# Fitting a minibinder to a RelE/ParE family toxin

A phenylalanine juts from a helix of our target, a RelE/ParE family toxin from a type II toxin-antitoxin system. A helical minibinder of 93 residues lies across this face. Every structure and outcome here is a computer model's estimate, with nothing measured.

Target: MRPVFWSEEARQDYFEILHYIASDNPFAAERIVDAIEEAGNELSQFATGRPGRVAGTYEKLVIGLPYIVAYSITSKGGREVISILRVIHMARDWPAGEWPE

Starting binder: SLMERLKEIKEVKTERDFLLLFALIFVLSKQLGKNPTEEEFEAFKKARKTLKKGFDKYGKKIEKKVKKAHKEIIKKGIKDLESVEKLVDEILN

Each design mutates the working design, the best so far, and is compared with it.

## Design 1: F44N

Problem: Does the binder attach better with F44N, in helix 3?

Solution: No, it is predicted to attach less well. F44 rests against the target's Y14, F15 and L18, while asparagine reaches only F15. A small polar side chain probably leaves this hydrophobic patch poorly covered.

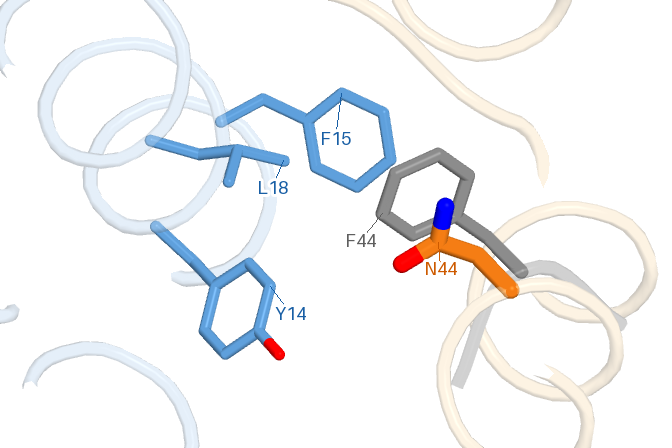
F44N beside the target's Y14, F15 and L18, with the old side chain gray, the new one orange and target residues blue. Throughout, dashed lines are the polar contacts of just the one model drawn; the text counts only contacts that most of the models share.

## Design 2: R48H and E63P

Problem: Do R48H and E63P, both in helix 3, tighten or loosen binding?

Solution: They loosen it, in the model. R48 hydrogen-bonds to the target's Y14 and forms salt bridges with its E30, D34 and E37. Histidine, shorter and mostly neutral, keeps a hydrogen bond to that E30's backbone but loses these links. Proline at 63 slips off the target's F27 and may strain the helix, so either mutation could be responsible.

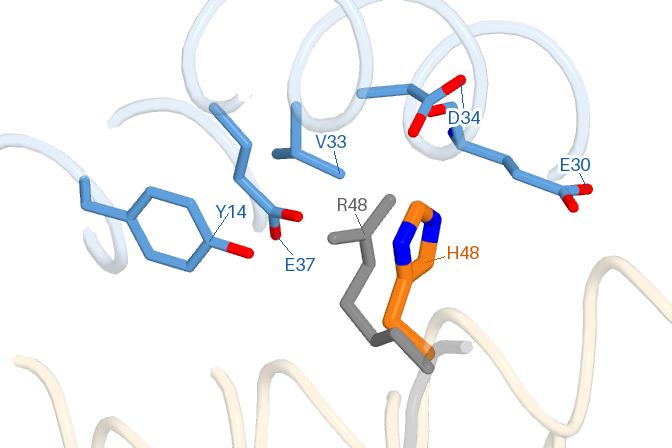
R48H with the target's Y14, E30, V33, D34 and E37.

## Design 3: N35R and R48M

Problem: What is expected from N35R in the loop and R48M in helix 3?

Solution: Decline, and a steep one. R35 gains a salt bridge to the target's E8, which asparagine only grazed. M48 touches the target's E30 and V33 but has none of arginine's polar bonds. Leaving that acidic cluster without a partner probably outweighs the new bridge.

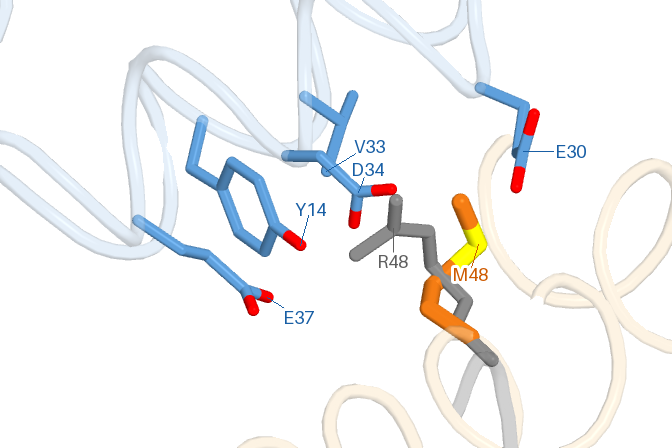
R48M with the target's Y14, E30, V33, D34 and E37.

## Design 4: F41Y and V66M

Problem: What do F41Y and V66M, both in helix 3, do to binding?

Solution: They sharply weaken predicted binding. F41 nestles among the target's W6, R11, Y14 and F15, and V66 touches its F27. The model cannot place the variant reliably. Tyrosine's hydroxyl may not fit that pocket, though the longer methionine could also interfere.

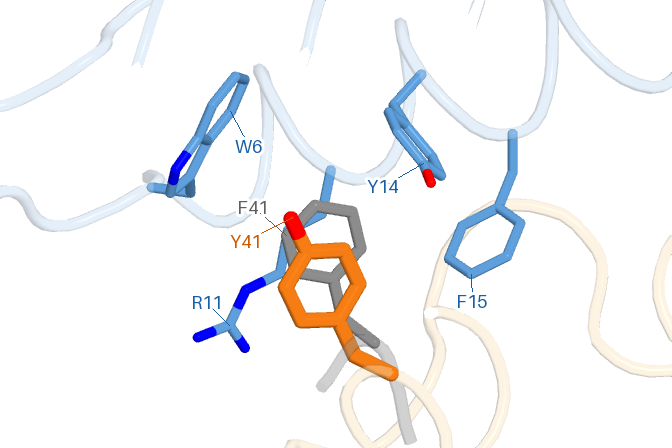
F41Y with the target's W6, R11, Y14 and F15.

## Design 5: K30S and F41I

Problem: Is attachment better after K30S in helix 2 and F41I in helix 3?

Solution: No, it is predicted to be far worse, again with no trustworthy pose. Serine is probably too short to replace K30 against the target's H19. Isoleucine is hydrophobic, but its branched shape may substitute poorly for a flat ring among aromatic neighbours.

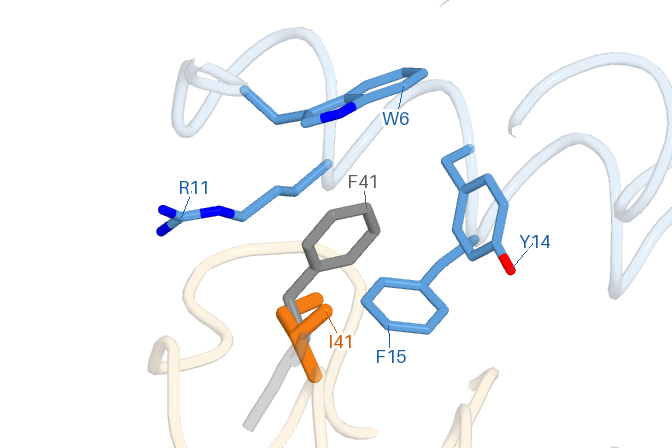
F41I with the target's W6, R11, Y14 and F15.

## Design 6: S29A and G33P

Problem: With S29A and G33P in helix 2, is the hold tighter or looser?

Solution: Looser, the model says. Alanine keeps serine's contact with the target's L18. G33 only brushes the target's Q12 and F15, and proline makes no lasting contact. The contacts explain little, though proline may distort the end of the helix.

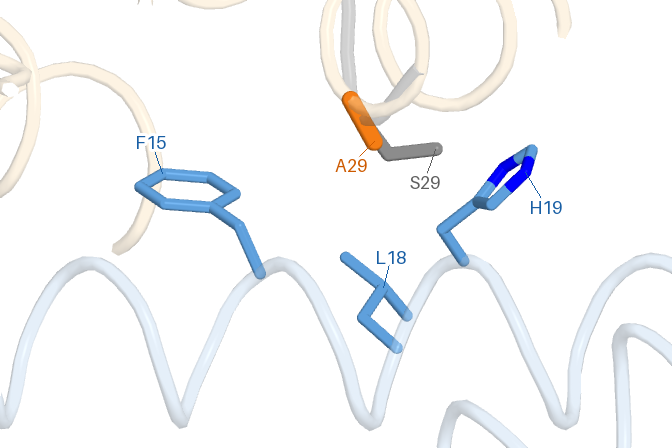
S29A with the target's F15, L18 and H19.

## Design 7: F26Y and G33K

Problem: Which word describes the predicted effect of F26Y and G33K in helix 2?

Solution: Improvement. F26 touches the target's A22, whereas tyrosine also reaches its H19 and S23, hydrogen-bonding to the serine. K33 lays a long side chain against the target's F15 and E16, where glycine had none to offer. Either gain could matter, and both mutations enter the working design.

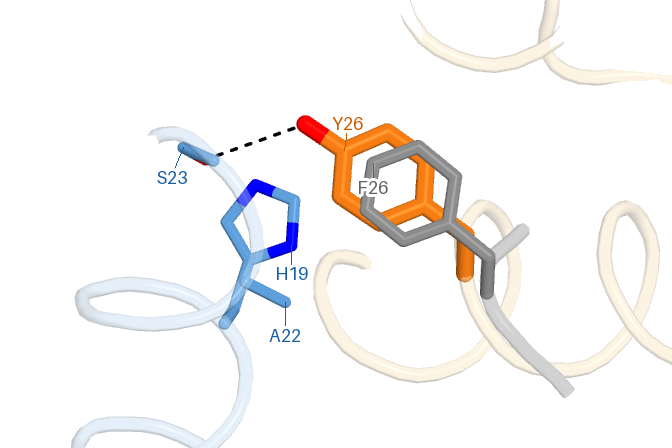
F26Y with the target's H19, A22 and S23.

## Design 8: R48H and H70Y

Problem: How do R48H and H70Y, in helix 3, affect binding?

Solution: They are predicted to weaken it greatly. H48 touches the target's Y14 and L18 and hydrogen-bonds to its E30, but the salt bridges vanish. Y70 lies against the target's A22, S23 and P26, without histidine's hydrogen bonds to the backbone there. Both polar losses plausibly contribute.

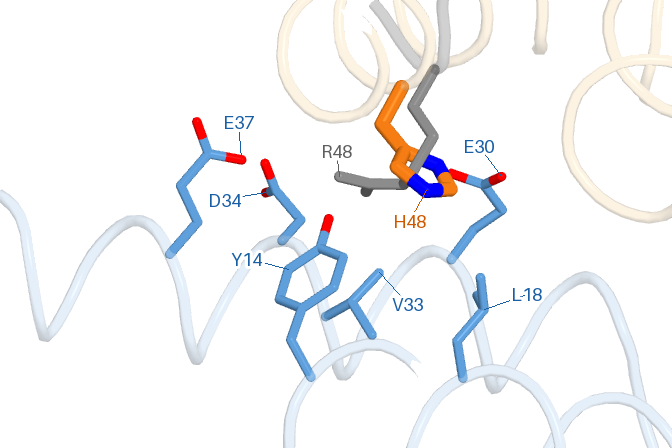
R48H with the target's Y14, L18, E30, V33, D34 and E37.

## Design 9: I25A and F55H

Problem: Does the binder attach better with I25A in helix 2 and F55H in helix 3?

Solution: Yes, it is predicted to. I25 skims the target's E30 and F55 leans on its F27, yet neither replacement makes a consistent contact here. The contacts do not explain the gain. Both mutations carry forward.

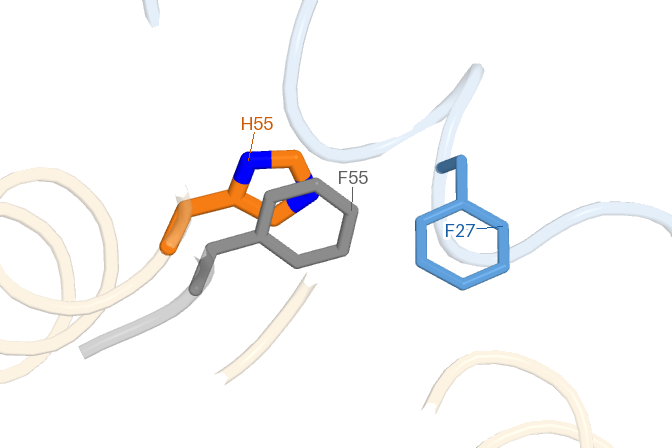
F55H beside the target's F27.

## Design 10: F22M

Problem: Does F22M, in helix 2, bind more tightly or more loosely?

Solution: More tightly, by prediction. Phenylalanine touches the target's P26, while methionine covers both P26 and F27, perhaps because a flexible chain follows this surface better than a rigid ring. The binder's F18 also meets the target's F27, and the binder's Y26 and S29 gain contacts with the target's H19. F22M joins the working design.

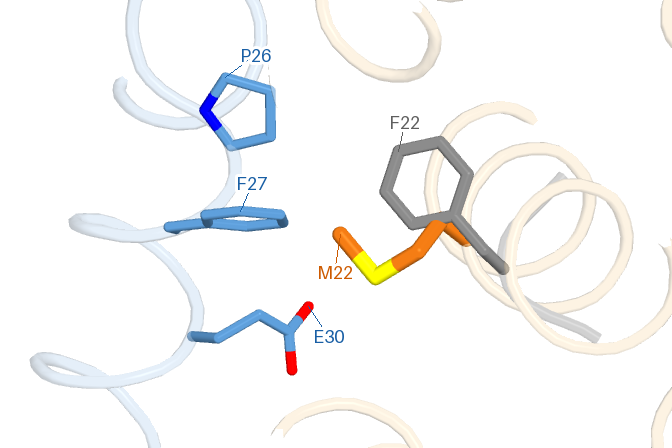
F22M with the target's P26, F27 and E30.

## Design 11: F18Y

Problem: What effect is computed for F18Y in helix 2?

Solution: None. Tyrosine only grazes the target's F27, where phenylalanine sat against it. The binder's M22 also leaves that ring while its K67 moves in, so this edge seems to tolerate some rearrangement. The working design keeps F18.

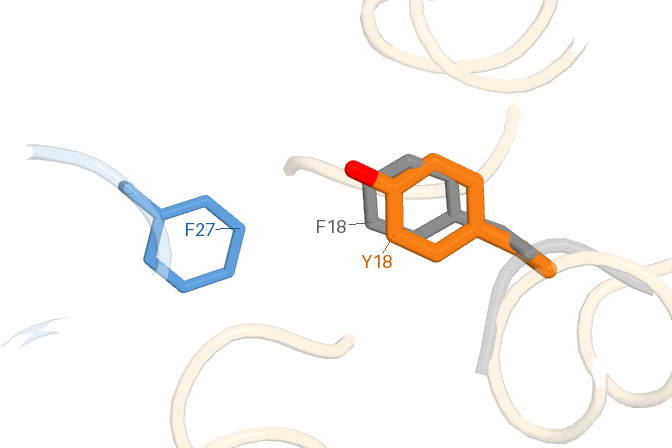
F18Y beside the target's F27.

## Design 12: T37Q and F41E

Problem: What happens to binding with T37Q in the loop and F41E in helix 3?

Solution: Predicted binding drops steeply, and the pose becomes uncertain. T37 hardly touches the target's R11, so suspicion falls on position 41. Glutamate would put a charge in the largely aromatic pocket that phenylalanine fills.

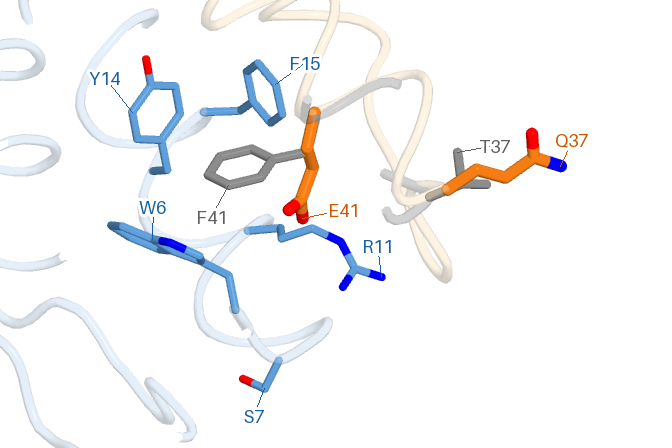
F41E and T37Q laid onto the earlier design's pose, with the target's W6, S7, R11, Y14 and F15.

## Design 13: K33R

Problem: Does K33R, in helix 2, improve attachment?

Solution: No, predicted attachment is about as before. Arginine keeps lysine's contacts with the target's F15 and E16, adds a salt bridge to E16 and reaches H19. Backbone hydrogen bonds to the target's H19 and Q12 disappear, possibly cancelling the gain. K33 stays.

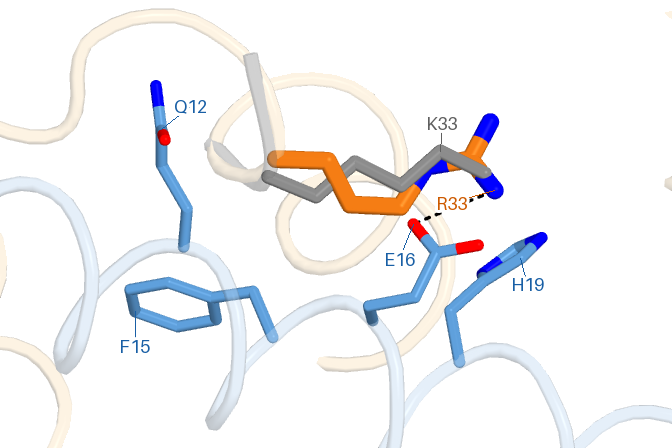
K33R with the target's Q12, F15, E16 and H19.

## Design 14: Y26M and K30N

Problem: Is binding tighter or looser with Y26M and K30N in helix 2?

Solution: Looser, according to the model. M26 touches the target's P26 but gives up tyrosine's contacts with H19, A22 and S23, including the hydrogen bonds. N30 still meets the target's H19, so losing the ring and its hydroxyl is the likelier cause.

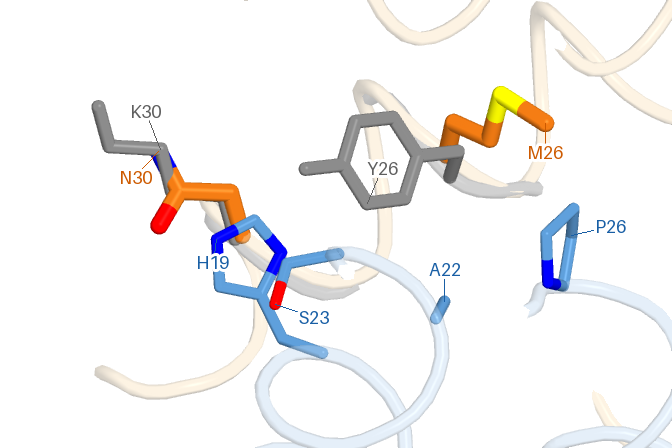
Y26M and K30N with the target's H19, A22, S23 and P26.

## Design 15: T37E and F41L

Problem: What verdict fits the prediction for T37E in the loop and F41L in helix 3?

Solution: Decline, a large one, with no dependable pose. The loop threonine has little contact to lose, while leucine may be too small for the pocket beside the target's W6. Different replacements for F41 fare alike, which points to the ring, although each comes with another mutation.

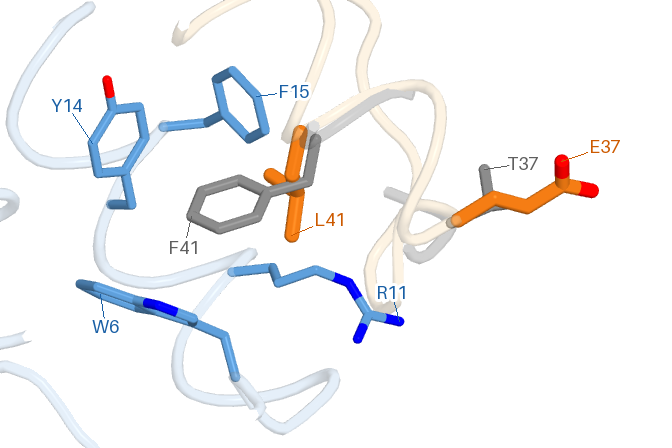
F41L and T37E laid onto the earlier design's pose, with the target's W6, R11, Y14 and F15.

## Design 16: F44L

Problem: What does F44L, in helix 3, do to binding?

Solution: It greatly weakens predicted binding. Like asparagine earlier, leucine keeps the target's F15 but loses Y14 and L18. The binder's Y26 also lets go of the target's S23. Hydrophobicity alone seems insufficient, and the patch probably needs the ring's breadth.

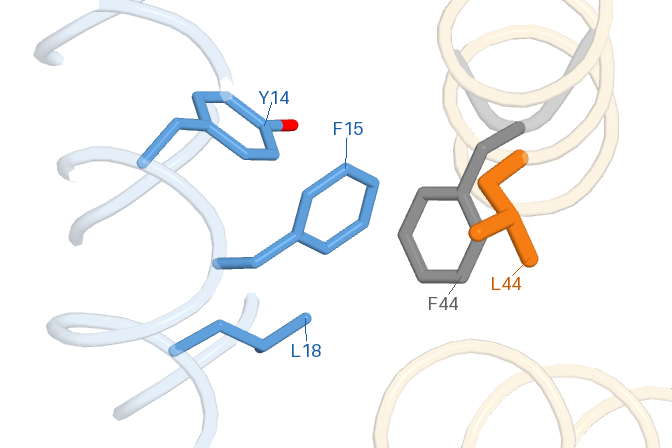
F44L with the target's Y14, F15 and L18.

## Design 17: P36R and E63V

Problem: Does the binder attach better after P36R in the loop and E63V in helix 3?

Solution: No, it is expected to attach far less well. P36 fits against the target's R11, Q12 and F15. Arginine keeps the backbone hydrogen bond to R11 but trades that packing for a salt bridge with the target's E8. V63 still touches the target's F27, so the loss of proline's snug, rigid fit is the likelier explanation.

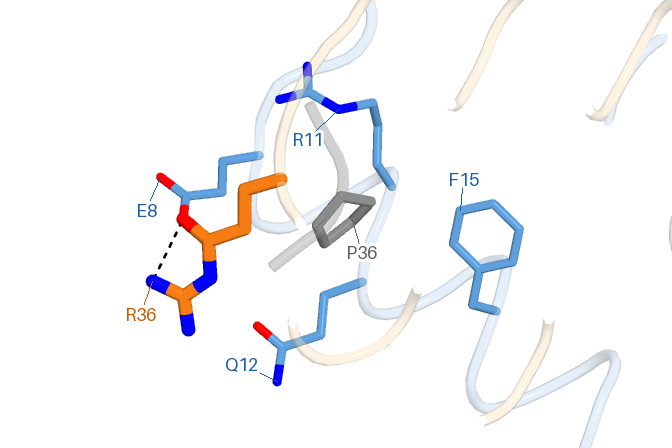
P36R with the target's E8, R11, Q12 and F15.

## What this target wants

The best is design 10, carrying F22M, I25A, F26Y, G33K and F55H. It is predicted to bind far better than the start, with a confidently modelled interface.

Final binder: SLMERLKEIKEVKTERDFLLLMALAYVLSKQLKKNPTEEEFEAFKKARKTLKKGHDKYGKKIEKKVKKAHKEIIKKGIKDLESVEKLVDEILN

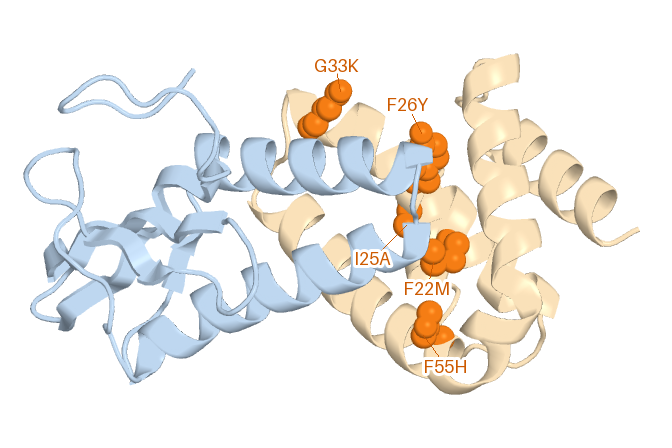
The final complex, with the target pale blue, the binder pale orange and side chains that differ from the start as orange spheres.

The predictions favor phenylalanine at binder positions 41 and 44, covering the target's W6, Y14, F15 and L18, with proline at 36 alongside. They favor arginine at 48, facing the target's acidic D34 and E37.

In helix 2, they favor flexible methionine at 22 against the target's P26 and F27, tyrosine at 26 hydrogen-bonding to its S23, and a long basic side chain at 33 over its F15 and E16. Binder position 18 accepts either phenylalanine or tyrosine.

They disfavor shrinking the central rings or making them polar, and removing the charge at 48. Designs that put proline into a helix, or gain a salt bridge to the target's E8 while giving up established contacts, also fare worse, though those mutations are only tried in pairs.